Designing a minibinder against a Marinobacter phosphatase family protein

The target is a low molecular weight phosphatase family protein from Marinobacter, possibly a single domain of it. Its site is a largely helical surface where aromatic and aliphatic side chains lie among several basic ones.

Target sequence: MDVQYKRTNLSKRVNALQPCAQRYFQICNWIMMRRLMQKLWKLVYDTYGSKTGFLRFWYYQCLLKAGVFNQQGDCLHRQPERPYKRLVFVCVGNICRSPLAEAYAKSLGVEAASFGLSCTEGFPADPRAIEFGRKVGLDLLSHRTVNVVNFRIREGDLLIGMEPKHTEKLVSLFRLSIPITLAGMACRKPIAYIHDPYNCSKSYFDRCETTVLDAVRGILDQKAN

Starting binder, 63 residues in four helices: DLEKIMSLIMDLRGPGAHFAFLEAVKARKSPDEVVALAEKILFGDKPLSPEDEKKLDDFLKKN

This is the structural model for those sequences.
Amino acid sequence: MDVQYKRTNLSKRVNALQPCAQRYFQICNWIMMRRLMQKLWKLVYDTYGSKTGFLRFWYYQCLLKAGVFNQQGDCLHRQPERPYKRLVFVCVGNICRSPLAEAYAKSLGVEAASFGLSCTEGFPADPRAIEFGRKVGLDLLSHRTVNVVNFRIREGDLLIGMEPKHTEKLVSLFRLSIPITLAGMACRKPIAYIHDPYNCSKSYFDRCETTVLDAVRGILDQKAN
Amino acid sequence: DLEKIMSLIMDLRGPGAHFAFLEAVKARKSPDEVVALAEKILFGDKPLSPEDEKKLDDFLKKN
Repeated sequence: MDVQYKRTNLSKRVNALQPCAQRYFQICNWIMMRRLMQKLWKLVYDTYGSKTGFLRFWYYQCLLKAGVFNQQGDCLHRQPERPYKRLVFVCVGNICRSPLAEAYAKSLGVEAASFGLSCTEGFPADPRAIEFGRKVGLDLLSHRTVNVVNFRIREGDLLIGMEPKHTEKLVSLFRLSIPITLAGMACRKPIAYIHDPYNCSKSYFDRCETTVLDAVRGILDQKAN
Repeated sequence: DLEKIMSLIMDLRGPGAHFAFLEAVKARKSPDEVVALAEKILFGDKPLSPEDEKKLDDFLKKN
């Protein structure tokens, strides 16, 4: 007999039992509920990276649906109004998201660079980012991290953050009329928030990197205008 | 996918997390404040009914 017995049938039978049997079933049902919730959270981790990643994604999705995104000094994304000369991809560590974005843009003939808002200089891309790049024909082996303090902005740069916090920091640092946009808003299904894959499962890591490629393609499609 | 997961959570925990996000957006609360509130709602100890347990099990089998 298969050990995978359906638990909903047990629930109906417990309601007809003595009170002490009902207490035992309540404990078993509570344990079973925890296991089902763990399966739900595993789905969340593999799809959105973490509980925090899911909740932030949900928050920004609510802002987009409510039509309040980019109001009052929170406008950290807009379509470029003029041609750019170089794409500059920005994340915190400059090891997972921005190196892949830079490599992809370069592979399509666009001048690109990347830097990190808070990273140690001269480090390679994350090994998982390098492997992902290899599988899709992108070379990340030569990438070395650059800290924002050592990065030179040029006329014609478009700065591209992965999260609203990145674009907020860029506005704080540069304050000038440098165009700043969110990578995910150029995706086929626009999103404001591409969660950091560094401490996440391989499933989310690869999903994140795929999203980064979609974003870059979307940005380049807009350049043709 | 987000809408399916959010719908399931609302079925299991009630719509409180969704309303909390909407109220925080109106009040312009930071994402960290909204996330902390939603995490508190999602980790509540409310037991699932047999009907809701079946909904969760069916959803997990599809995904």

Every structure and outcome here is computed, and none has been measured. Substitutions are always in the binder, and each design is built on and compared with the best design so far, initially the starting binder.

1. Problem: In binder helix 3, P31 rests on target Y59 and Y60, and D32 forms salt bridges with target R56 and K165. For predicted binding, is P31V/D32Y an upgrade or a downgrade? Solution: A downgrade. No reliable pose emerges. Tyrosine cannot replace the negative charge, a plausible cost, though losing the rigid proline may also matter.

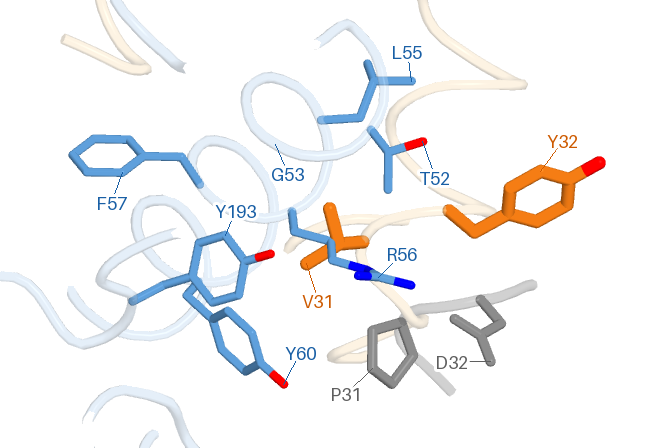
P31V/D32Y overlaid on the earlier pose near target R56 and Y60, with old side chains gray, new ones orange and target residues blue. Throughout, dashed lines are the polar contacts of just the one model drawn; the text follows the consensus of the predictions, so the two can differ.

2. Problem: Binder E3, in helix 1, pairs with target K65, E53 touches target L36, and F19 has no steady contact. Should E3F/F19K/E53Q be prioritized for making? Solution: Yes; predicted binding rises sharply, and this becomes the best design so far. The pose shifts, and F3 nestles against target Y48, F54, F57 and W58. Q53 only grazes target M33 and L36, and K19 makes no lasting contact. Burying a ring among aromatics probably outweighs the salt bridge, although no design tests it alone.

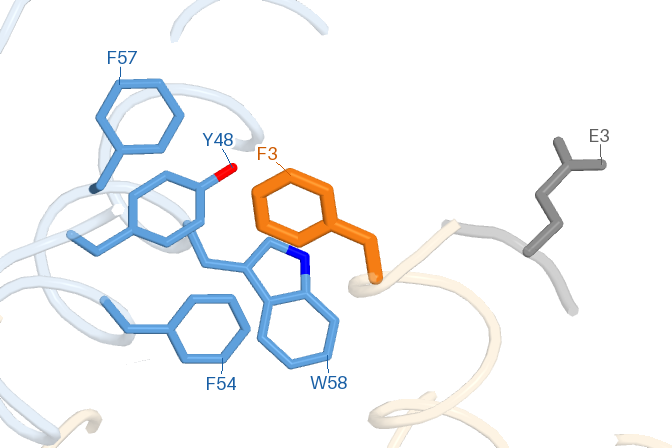
E3F among target Y48, F54, F57 and W58, with the old binder overlaid on the new pose.

3. Problem: Binder F3 sits in that aromatic cluster, H18 in helix 2 touches target W58, and Q53 grazes target M33 and L36. Is F3E/H18Y/Q53E predicted to be better, worse or equivalent? Solution: Much worse. In a shifted pose, E3 regains target K65 but keeps only W58 of the cluster. Y18 has no steady contact, and E53 touches target M33. Losing the ring at position 3 is the likeliest cause.

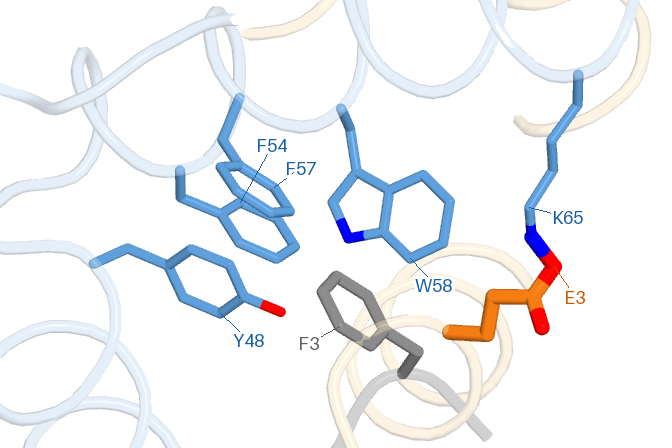
F3E beside target Y48, F54, F57, W58 and K65.

4. Problem: Binder S7 and M10, in helix 1, touch target W58, while F43, in helix 3, lies against target M37, W41, K51 and L55. Is S7V/M10R/F43L an upgrade or a downgrade in the predictions? Solution: A large downgrade. The pose moves, V7 and R10 leave W58, and the new leucine only brushes target W41 and K51. Thinner packing at both patches probably contributes.

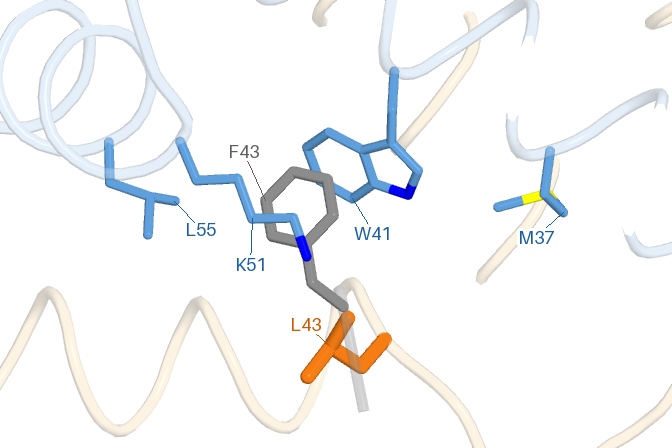
F43L beside target M37, W41, K51 and L55.

5. Problem: Binder L2 contacts target L43, V44, Y48 and F54; V25 contacts target Y59, C62 and L63; and L42 grazes target M37, L55 and W58. Does L2M/V25I/L42F deserve priority? Solution: No; predicted binding falls steeply. M2 lies against target Y48 and F57, with a backbone hydrogen bond to Y48, while F3 loses most of its cluster. I25 loses target L63, and F42 only skims L55. Even hydrophobic replacements appear able to unseat helix 1.

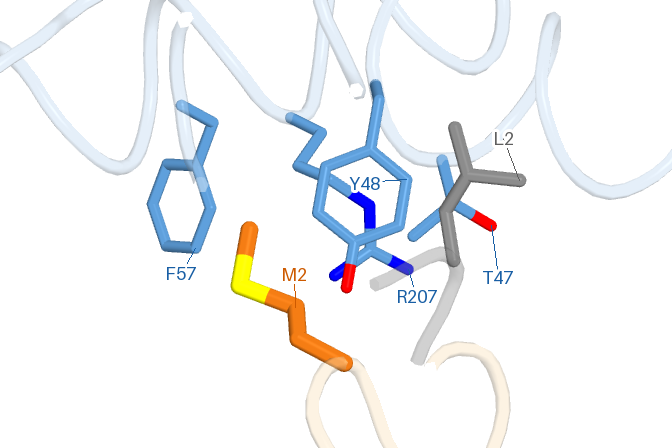
L2M near target T47, Y48 and F57, with the old binder overlaid on the new pose.

6. Problem: Binder S7 touches target W58, and P50, in helix 4, has no steady contact. Evaluate S7D/P50D: is it expected to bind better, worse or equally? Solution: Much worse. Neither aspartate holds a contact, and the shifted pose takes F3 off target Y48 and F54. Position 7 may need serine's particular fit, or the proline may help shape the binder.

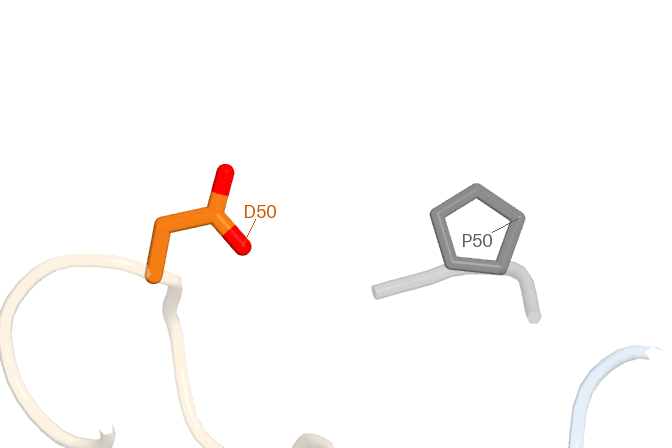
P50D, with the old binder overlaid on the new pose and no target residue close enough to draw.

7. Problem: Binder S7 meets target W58, D32 pairs with target R56 and K165, and P50 lacks a steady partner. Is S7W/D32Y/P50Y a predicted upgrade or downgrade? Solution: A large downgrade, with no dependable pose. As in design 1, the acid facing two basic residues is gone, though the other new rings could also interfere.

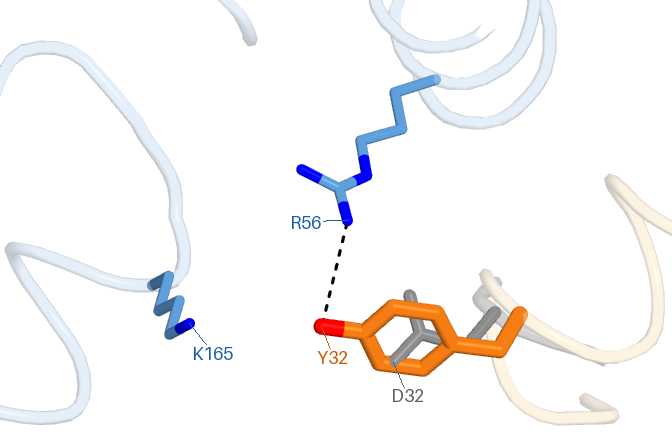
D32Y beside target R56 and K165.

8. Problem: Binder F3 occupies the aromatic cluster, D32 holds its salt bridges, and L56, in helix 4, has no steady contact. Should F3Y/D32S/L56F be prioritized? Solution: No; predicted binding drops sharply, and the binder cannot be placed confidently. Both serine and tyrosine at position 32 accompany lost poses, suggesting that charge matters more than size. The effects of Y3 and F56 cannot be separated out.

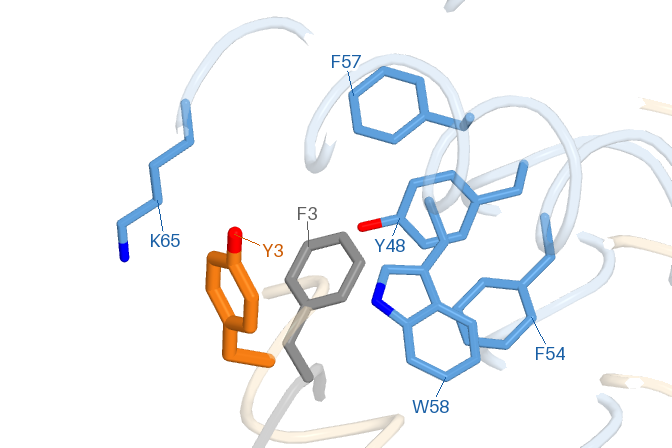
F3Y beside target Y48, F54, F57, W58 and K65.

9. Problem: Binder S7 touches target W58, whereas R13 and the loop residue K46 make no steady contact. Is S7A/R13K/K46E better, worse or equivalent as modelled? Solution: Much worse. None of the new residues holds a contact, and a shift pulls L2 from target L43 and F54, and F3 from target Y48. The contacts do not explain why such modest changes move the pose.

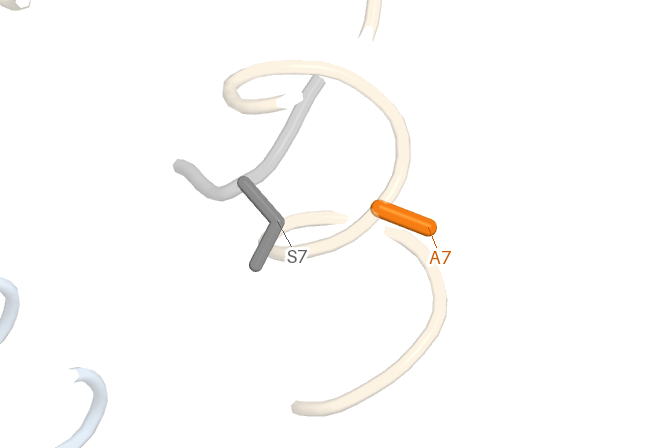
S7A, with the old binder overlaid on the new pose and no target residue within drawing range.

10. Problem: Binder V35, in helix 3, rests on target L55 and R56, F43 covers the patch around target W41, and S49 has no steady partner. For predicted binding, is V35F/F43E/S49H an upgrade or a downgrade? Solution: A large downgrade. E43 hydrogen-bonds to W41 but gives up the ring's packing, F35 meets target T52 and L55, and H49 adds no contact. Binder E39 gains a salt bridge to target K51, while D32 loses target K165. The new polar contacts apparently cannot repay the losses.

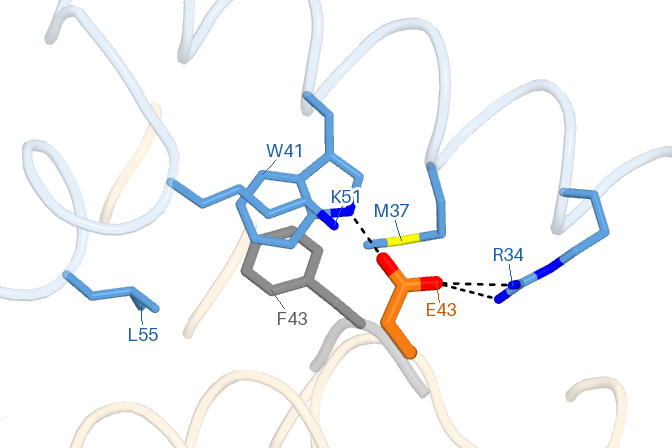
F43E among target M37, W41, K51 and L55.

11. Problem: Binder P31 lies on target Y59 and Y60, F43 on the target's W41 patch, and L60, in helix 4, on target L36. Is P31W/F43L/L60D worth prioritizing? Solution: No; predicted binding falls greatly, and no trustworthy pose remains. Three nonpolar contacts change together, so the lost proline, the lost ring or the charge beside a leucine could each be responsible.

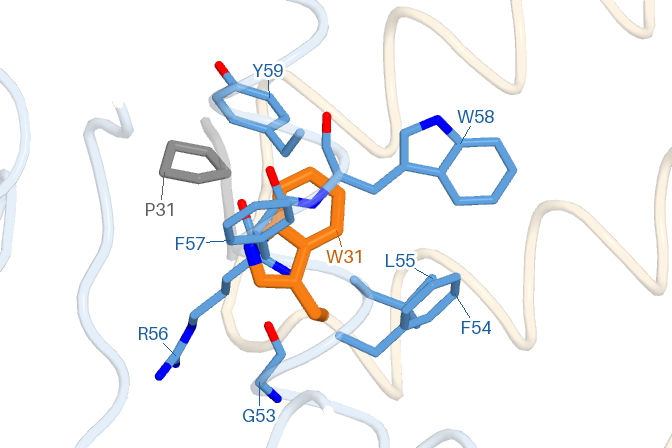
P31W overlaid on the earlier pose near target L55, R56, W58 and Y59.

12. Problem: Binder L2 fits against target L43, V44, Y48 and F54, and the loop residue S30 brushes target Y59. Evaluate L2D/S30L: a better, worse or equivalent predicted binder? Solution: Much worse. The binder adopts a different pose, with D2 against target W58 and L30 lacking a steady contact. Leucine's hydrophobic niche is probably a poor home for a charge.

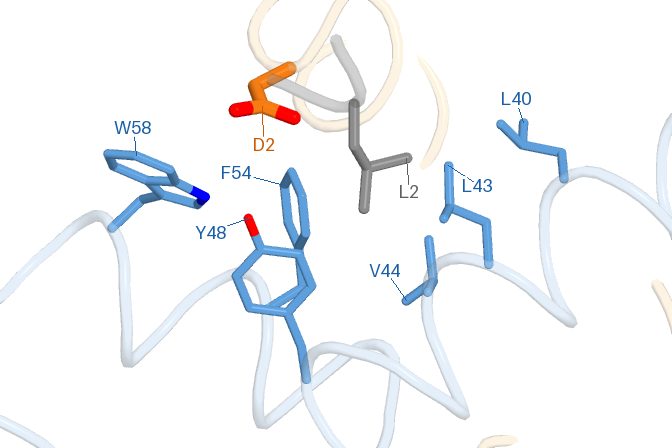
L2D near target L43, V44, Y48, F54 and W58.

13. Problem: Binder E39, in helix 3, lies against target K51 and L55, and D57, in helix 4, grazes target M32. Is E39Q/D57M a predicted upgrade or downgrade? Solution: An upgrade, and both substitutions join the best design so far. Q39 hydrogen-bonds to target T52 while keeping L55, and M57 settles against target M33. An amide suits a threonine hydroxyl, and methionine offers nonpolar packing that aspartate cannot, so either or both may help.

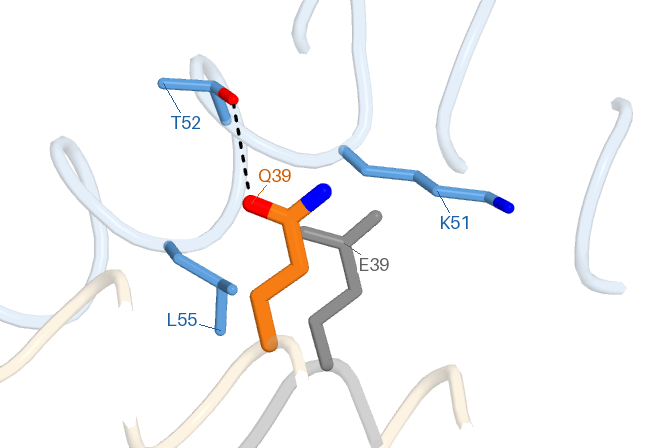
E39Q beside target K51, T52 and L55.

14. Problem: Binder F21, in helix 2, contacts target W58 and Y59, L42 grazes target F54, L55 and W58, and M57 touches target M33. Should F21I/L42D/M57L be prioritized? Solution: No; predicted binding declines steeply, leaving no credible pose. Removing a ring beside two aromatics and putting a charge near hydrophobic residues are both plausible causes.

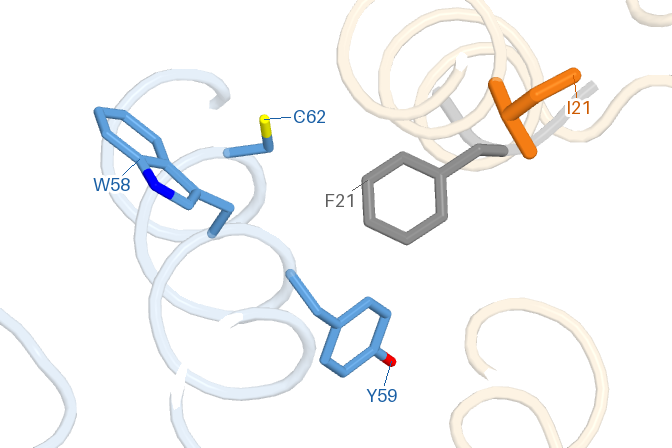
F21I beside target W58, Y59 and C62.

15. Problem: Binder I5 touches target L40, H18 touches target W58, and V34 touches target Y59. Does I5L/H18Y/V34I come out better, worse or equivalent in the predictions? Solution: Much worse. All three keep their partners, but binder L2 loses target L43, and binder R28 loses its hydrogen bond to the backbone of target V68. Both losses also accompany H18Y in design 3, a hint only; the local contacts do not explain so large a drop.

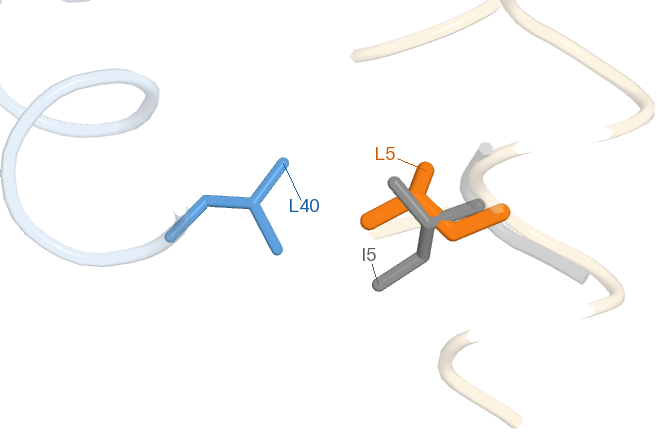
I5L beside target L40.

16. Problem: Binder L2 fills its niche and S7 meets target W58. R28, in a loop, lies against target L63, V68 and Q72, bonding to the V68 backbone and pairing with target D74. Is L2V/S7Y/R28M an upgrade or a downgrade for predicted binding? Solution: A large downgrade, without a reliable pose. Methionine cannot make arginine's polar bonds, and the changes at positions 2 and 7 may disturb helix 1.

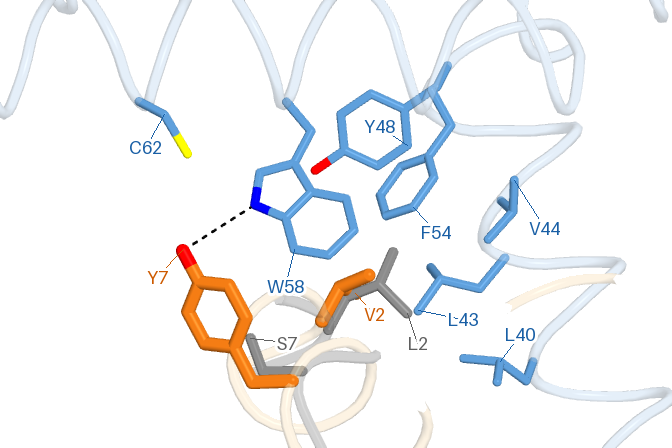
L2V/S7Y near target L43, V44, Y48, F54 and W58.

17. Problem: Binder F3 contacts the aromatic cluster, L22 touches target C62, and F43 meets target W41, K51 and L55. Does F3W/L22F/F43A merit priority? Solution: No; predicted binding falls. W3 keeps only target F54 and W58, F22 stays on C62, and A43 holds no contact. Binder M6, S7 and M10 all lose W58. Tryptophan probably fits the cluster less well, while alanine is too short to replace a ring.

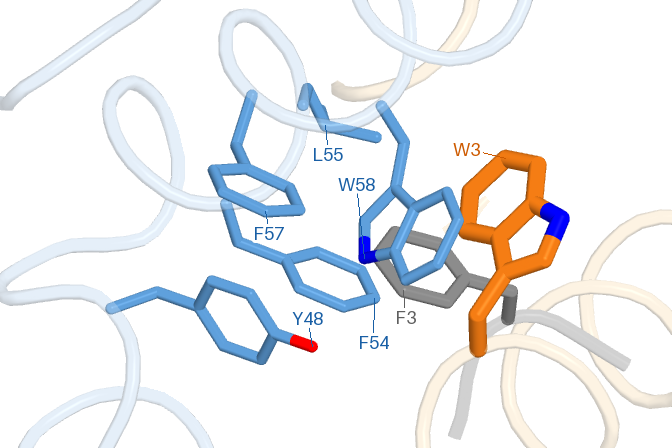
F3W beside target Y48, F54, F57 and W58.

The best design overall is design 13, carrying E3F/F19K/E39Q/E53Q/D57M. It is predicted to bind far better than the starting binder, with a confidently modelled interface.

Final sequence: DLFKIMSLIMDLRGPGAHKAFLEAVKARKSPDEVVALAQKILFGDKPLSPEDQKKLMDFLKKN

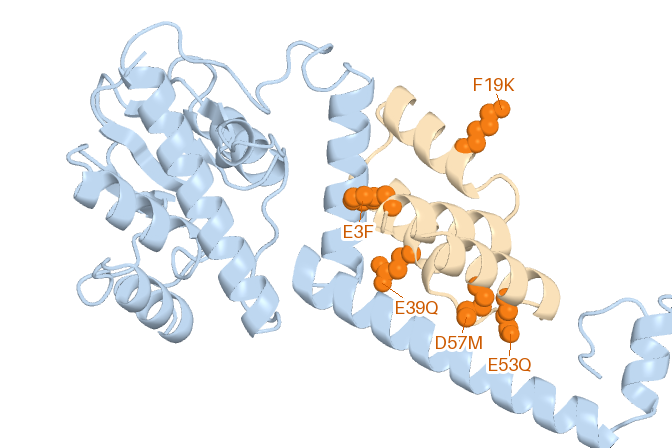
The final complex, with the target pale blue, the binder pale orange and side chains that differ from the start as orange spheres.

Since substitutions always come in groups, each positional preference is an inference. The predictions favor a close hydrophobic fit: binder L2 against target L43, V44, Y48 and F54, binder F3 in the cluster of target Y48, F54, F57 and W58, binder F21 against target W58 and Y59, and binder F43 against target W41, K51 and L55. Binder S7, M10 and H18 surround target W58, and P31 rests on target Y59 and Y60.

Around this core, the predictions favor an acid at binder position 32 for target R56 and K165, arginine at 28 for target V68 and D74, glutamine at 39 for target T52, and methionine at 57 for target M33. They argue against charges at binder positions 2, 3, 42 and 43, smaller side chains at 43, and replacing S7. Even conservative substitutions call for caution, since designs that move L2 and F3 from their seats repeatedly have weaker predicted binding.